# Shaping a minibinder against an FHA domain

The surface our binder covers is mostly β-strand, with hydrophobic side chains lying among charged ones and a few loop residues alongside. It belongs to an FHA domain-containing protein from Acidobacteriota.

Here is the target: MPVDTTEQSPLPSPRDTGKSEPLKLPVGRRLSLAVLDGPDAGMVYRIEKPRISIGRASADLTLNDTEASRLHAAIEVRDQLIMLNDLGSTNGTLIGGEKILGATEIGDKAEFQVGATTLMLIVTEDG

And here is the 92-residue starting minibinder: QNIKELLKAIKSRMSKKEFREFQRLFYIFAAKFIGDSEDYKQELKELIKLLKKLEKPVREEMYKYMENYFKGYKNDPKFRKILEEFRKVIRQ

Folding the sequences together gives this model.
């Protein structure tokens, strides 16, 4: 079985030369990150700008997690498209226990790991 | 502050699966309630359902955790009604 049975290649992706959406928070929705595990468990952080960094030092979401890199990961929001990217961290950024290899779309209730910290994305409608 | 101790106490009295389900329900509820979303009621119903399955001391720890977590909302009428509903379940 070929390893590159890329499942019949993915559907046409927006990586053509067309323009991706600009960095912009979605209208009518709120985005938050909840910390489920790690030294900061219990924290709920509201995403208030369309790009935030996550890490141990000088990040928008700063973790008390010694296993996280200083600037570990970023979330970039383009309206309804929410991307998670690793910023060259030592231990990688994990979804489902596997390191992401490039910018990766995440959705409501997606869980990912940075260092010893597990975070969950929460997407809610504005009331 | 006591809130980390309360969370540890709750964790120690549940299975891993139960604790993660509590966390998902609670933090989604919190995000919706703080964000003035009207759809927090689904998570609230599930939290109450989970609470009913637990022994009384664990129910009391969950109540204290919620009260502490939302200490800035202690005078909010919507939050007060939620606390009353939890209190009724604790007494059963």

Every structure and binding outcome we discuss is computed, and none is measured.

The binder's second helix makes most of the initial contact. Its R20 and R24 form salt bridges with target E111, Q23 and Y27 lie against target L36, and I28 and A31 meet target I122. A script chooses the mutations, all in the binder, and we compare each candidate with the reference, the best design so far.

## Q23->L, I28->M and K32->L

If Q23->L, I28->M and K32->L go ahead, the reference is predicted to remain by far the better binder. Q23 hydrogen-bonds to the backbone of target L36, I28 rests against target K109, M120 and I122, and K32 touches target T124. The model cannot place the mutant reliably, so we have no new contacts to inspect.

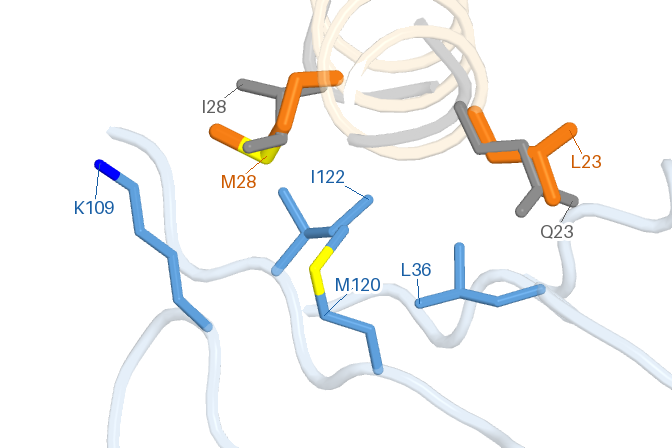
I28->M and Q23->L near target L36, K109, M120 and I122, with old side chains in gray, new ones in orange and target residues in blue. Each close-up shows one of several predicted models, with close polar atoms joined by dashes; the discussion ignores those that don't recur across predictions.

## L7->G, A31->L and K32->A

Should the binder carry L7->G, A31->L and K32->A, its predicted affinity falls steeply. We trim side chains that touch target A41 and T124, and enlarge the one facing target I122. Lost packing or crowding could be responsible, but no dependable pose emerges to tell us.

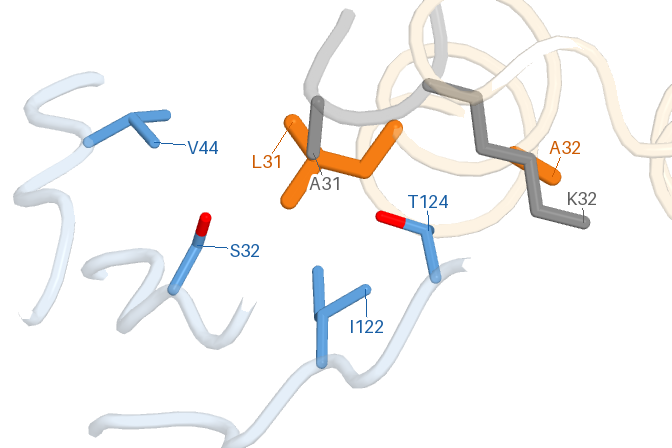
A31->L and K32->A beside target S32, V44, I122 and T124.

## Y27->F

Now Y27->F, which is predicted to bind far more loosely than the reference. Both rings touch target A34, L36, G42 and V44, although binder I28 loses target I122. Only a hydroxyl is gone, and the contacts don't explain so large a drop.

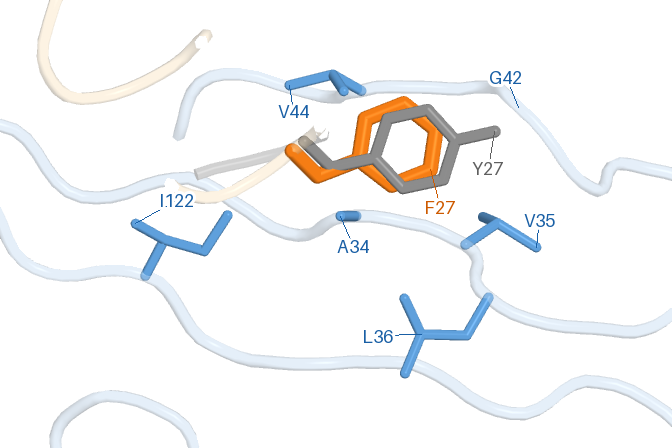
Y27->F among target A34, V35, L36, G42, V44 and I122.

## Q23->Y

With Q23->Y, the candidate badly underperforms the reference in the model. The glutamine that hydrogen-bonds to target L36 gives way to a bulky ring, and the pose becomes uncertain. Perhaps tyrosine is too large for this spot.

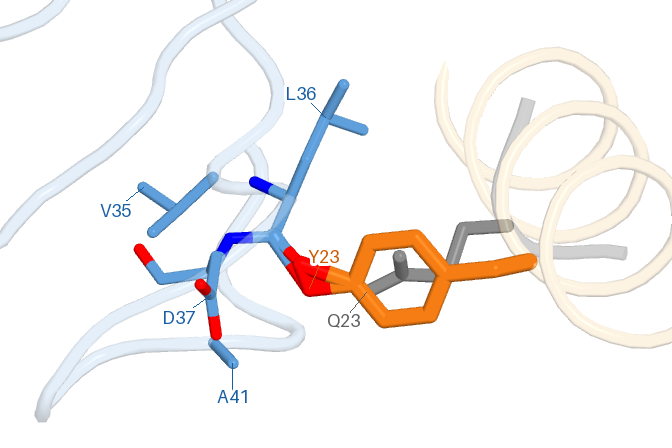
Q23->Y beside target V35, L36, D37 and A41.

## G35->W

What G35->W does, basically, is boost predicted binding. Glycine, at the end of the second helix, only grazes target R30. Tryptophan spreads across target R30, R46, E48 and T124 and hydrogen-bonds to target S32. An indole suits such a site, offering a broad face to long charged side chains and an NH to a polar partner.

Nearby, binder I34 gains target R46, and binder S37 hydrogen-bonds to the backbone of target E125. These gains seem to outweigh the contacts that binder L7 and Y27 lose. This is our new reference.

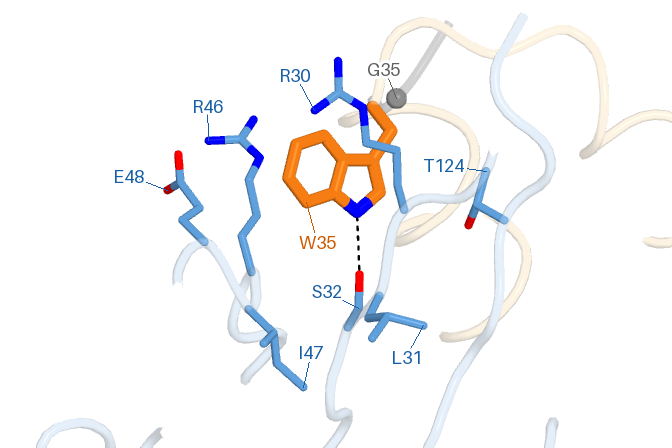
G35->W with target R30, L31, S32, R46, I47, E48 and T124.

## R24->L, A31->N and S37->E

If we make R24->L, A31->N and S37->E, the reference keeps a wide predicted lead. L24 still touches target M120 but cannot form arginine's salt bridge to target E111. N31 adds a hydrogen bond to target S32, and E37 trades the target E125 backbone for a salt bridge to target R30. The binder shifts, and its I28 leaves target K109 and M120, so the new polar contacts may come at the expense of packing.

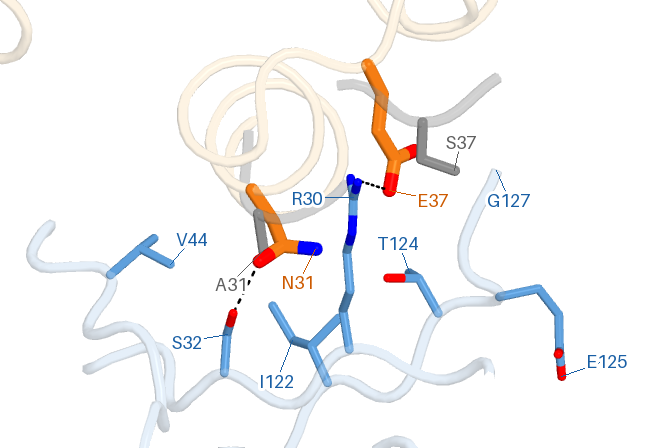
A31->N and S37->E with target R30, S32, V44, I122, T124, E125 and G127.

## R20->K, W35->A and S37->D

Should the binder take R20->K, W35->A and S37->D, expect a sharp fall in affinity. K20 keeps the salt bridge to target E111 but loses the reference's bridge to target D37. The new aspartate still bonds to the backbone of target E125. Of the tryptophan's partners, A35 retains only target R30. Losing the indole is a plausible cause, though it isn't isolated here.

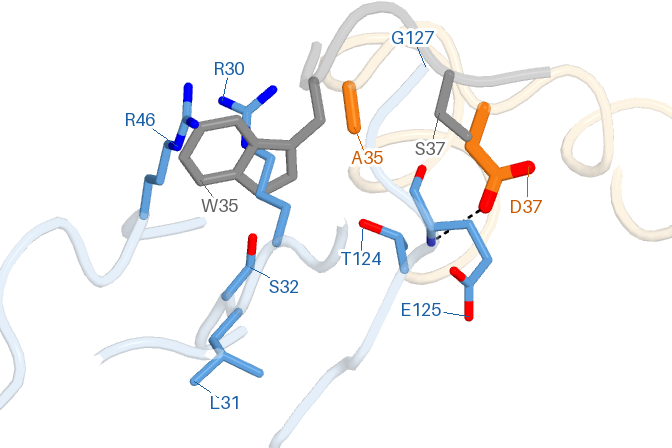
W35->A and S37->D with target R30, L31, S32, R46, T124, E125 and G127.

## Q23->L, Y27->F and S37->D

Next come Q23->L, Y27->F and S37->D, predicted to be much looser than the reference. F27 reaches target A34 and V44 as well as G42. Residues 23 and 37 still touch target L36 and E125, respectively, but lose their hydrogen bonds to the backbone there. Binder K32 also comes close to target K109, positive against positive. Any of these costs could contribute.

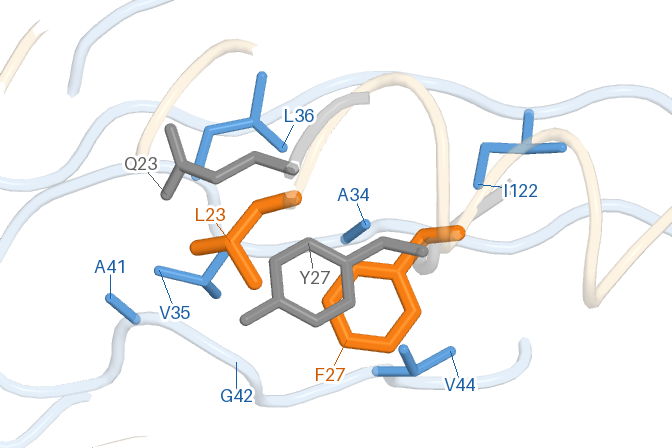
Y27->F and Q23->L with target A34, V35, L36, A41, G42, V44 and I122.

## K4->R, Y27->N and E43->M

The set K4->R, Y27->N and E43->M underperforms the reference in the prediction. R4 gains a hydrogen bond to the backbone of target P39. N27 leaves target G42 for A34 and L36 and bonds to the V35 backbone, while M43 loses glutamate's faint contact with target K109. The new bonds may not repay losses elsewhere, including the salt bridge from binder R20 to target D37.

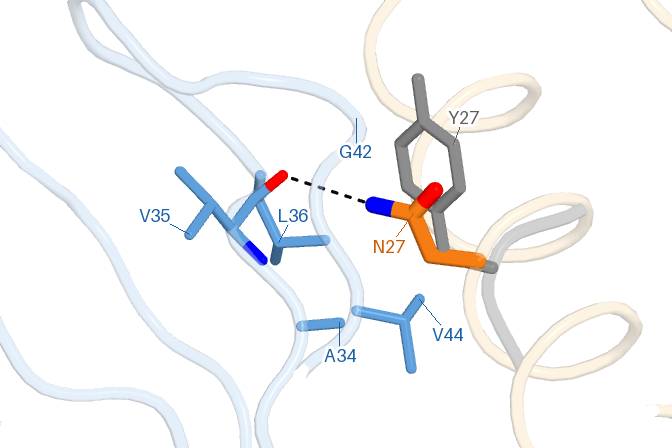
Y27->N among target A34, V35, L36, G42 and V44.

## Q23->L

What Q23->L does by itself is reduce predicted binding. Leucine's side chain cannot hydrogen-bond to the backbone of target L36, and here it hardly reaches that residue. Binder R20 also loses target D37, and R24 loses target M120. We appear to give up a polar contact without getting packing in return.

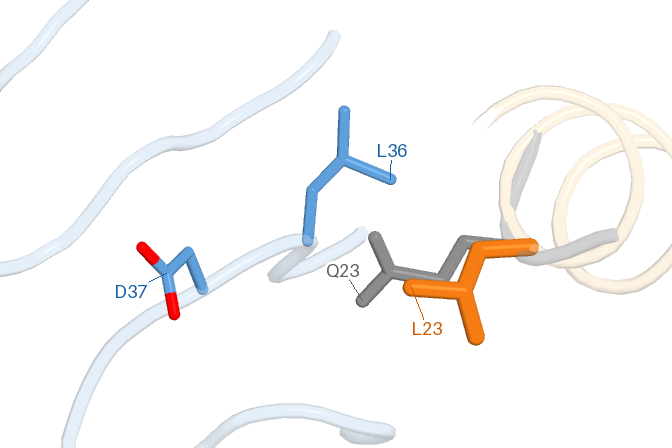
Q23->L beside target L36 and D37.

## W35->V, D39->R and Y69->L

If W35->V, D39->R and Y69->L go ahead, the reference stays far ahead in predicted binding. We remove the indole, reverse the charge of a residue bonded to the backbone of target E125, and replace a tyrosine bonded to the backbone of target G42. With no trustworthy pose, we cannot divide the blame.

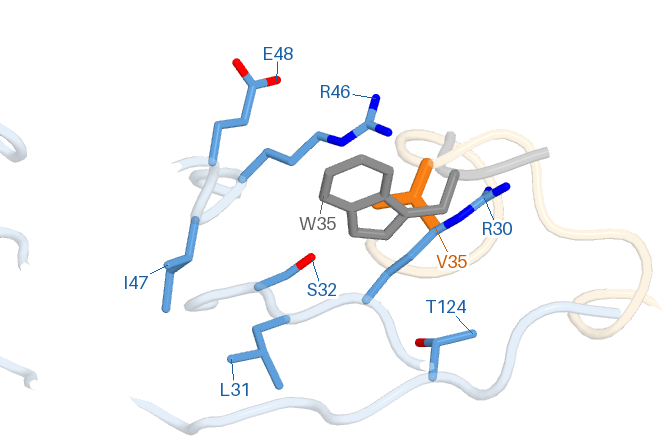
W35->V with target R30, L31, S32, R46, I47, E48 and T124.

## S37->D

Should the binder carry S37->D alone, its computed affinity drops a long way. Serine hydrogen-bonds to the backbone of target E125, whereas aspartate only brushes target T124 and E125. Binder D39 loses E125 too, and W35 loses T124. A negative charge beside a glutamate may be hard to accommodate when it gains no hydrogen bond.

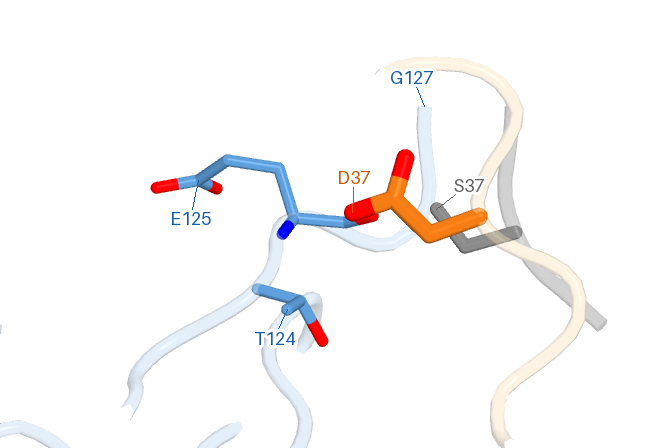
S37->D beside target T124, E125 and G127.

## Q1->M

Take Q1->M, whose predicted binding is about the same as the reference's. Neither side chain makes lasting contact with the target from this end of the binder, which probably explains the indifference. We keep the reference.

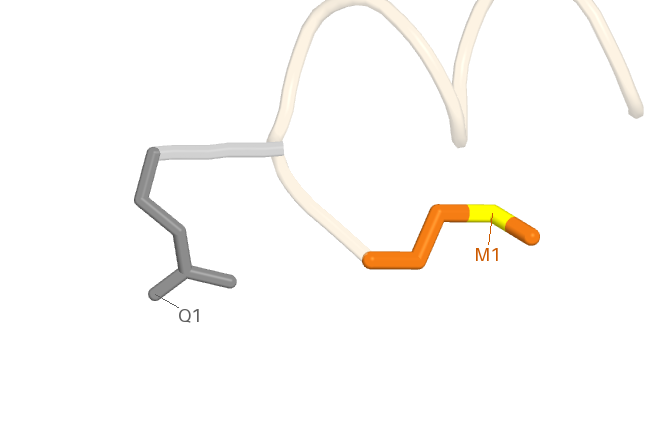
Q1->M, with the old binder laid onto the new pose and no target residue close enough to draw.

## Q23->L, S37->D and E43->N

Together, Q23->L, S37->D and E43->N outperform the reference in the model. L23 gives up glutamine's hydrogen bond but now nestles against target L36 and A41. Binder D37 keeps serine's bond to the backbone of target E125 and settles against T124 and E125. Binder K16 gains a salt bridge to target D37, while R20 loses that partner and R24 loses target E111.

Remember that Q23->L and S37->D each lower predicted binding alone. Removing a negative charge at 43 might help, but that residue only skims target K109 before and after, so the contacts don't explain the rescue. All three mutations enter the reference.

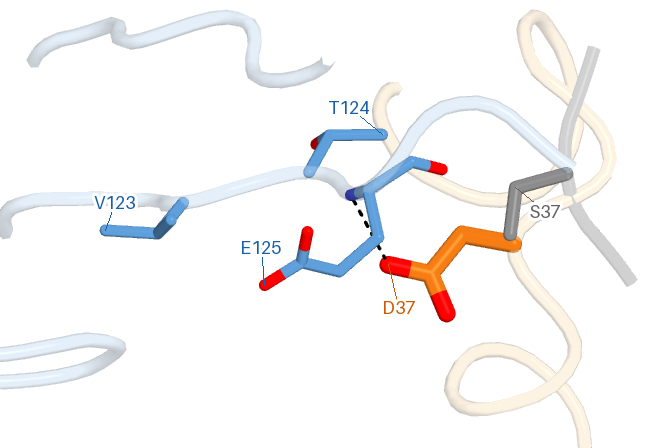
S37->D beside target V123, T124 and E125, with the old binder laid onto the new pose.

## L23->A, R24->L and D36->F

What L23->A, R24->L and D36->F do is greatly reduce predicted binding. A23 no longer reaches target L36 or A41. L24 keeps target M120 but trades L36 for K109, and residue 36, like its predecessor, hardly touches the target. The pose shifts and binder K16 loses its salt bridge. Uncovering target L36 at these positions may be the cost.

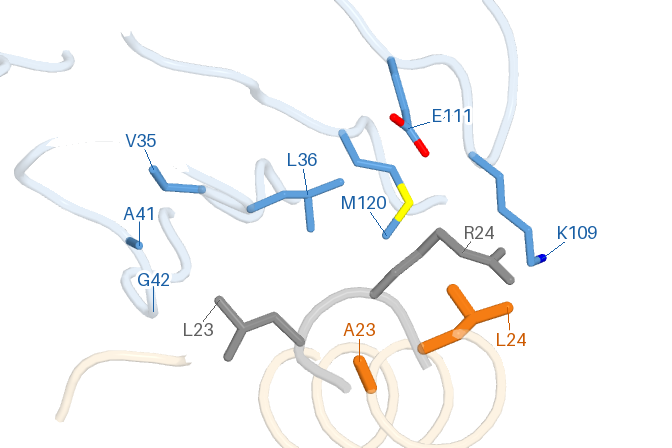
R24->L and L23->A with target V35, L36, A41, G42, K109, E111 and M120.

## I10->V, Y27->F and M62->I

If I10->V, Y27->F and M62->I go ahead, the reference is predicted to be outperformed. F27 keeps tyrosine's contacts with target A34, G42 and V44, while losing a hydrogen bond to the G42 backbone. Residues 10 and 62 have no steady target contact before or after. They might adjust the binder's own packing, but the contacts don't account for the gain. We carry all three forward.

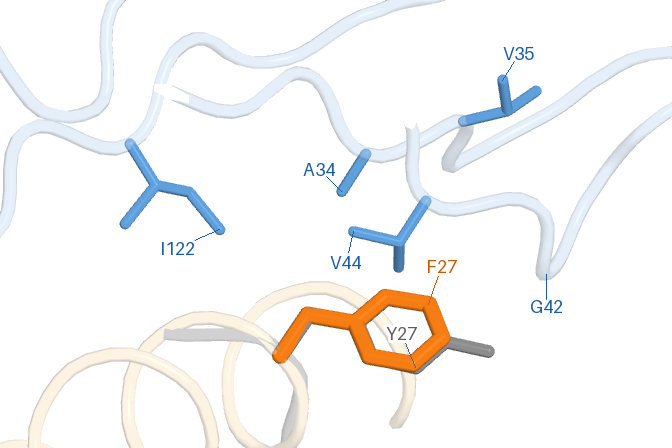
Y27->F among target A34, V35, G42, V44 and I122.

## What this target wants

That last candidate is our best overall, with a confidently modelled interface and far better predicted binding than the start. It carries I10->V, Q23->L, Y27->F, G35->W, S37->D, E43->N and M62->I.

Its sequence is: QNIKELLKAVKSRMSKKEFREFLRLFFIFAAKFIWDDEDYKQNLKELIKLLKKLEKPVREEIYKYMENYFKGYKNDPKFRKILEEFRKVIRQ

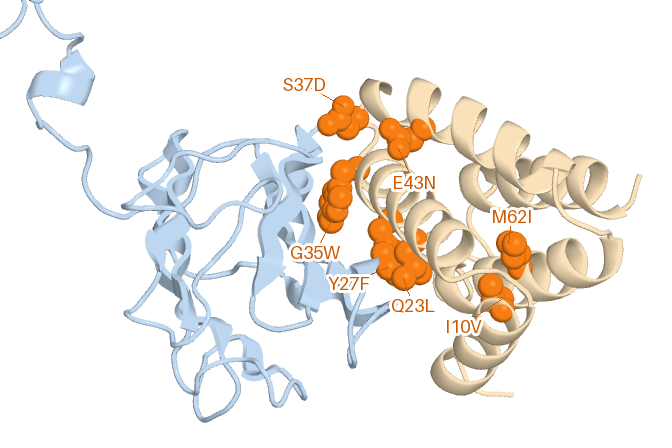
The whole final complex, with the target in pale blue, the binder in pale orange and side chains that differ from the start as orange spheres.

The predictions favor a second helix that lays hydrophobic side chains along the target's strands. Binder L23 covers target L36, A41 and G42, an aromatic ring at 27 covers A34, G42 and V44, I28 meets K109 and M120, and a small A31 meets I122. The clearest single gain is tryptophan at 35, which ends up against target R30 and T124.

Around that core, the favored design pairs charges: binder K16 with target D37, R20 with target E111, K32 with target D108, and D39 with target K109. Binder R24 lies across target L36 and M120, and binder D37 holds the backbone of target E125.

The predictions argue against tyrosine at 23 and, less directly, against shrinking W35 or putting leucine at 24, which appear only in combinations. Above all, they favor judging mutations in context. Q23->L, Y27->F and S37->D each lower predicted binding alone, and do so as a trio, yet all belong to the best design, alongside changes that make little or no contact with the target.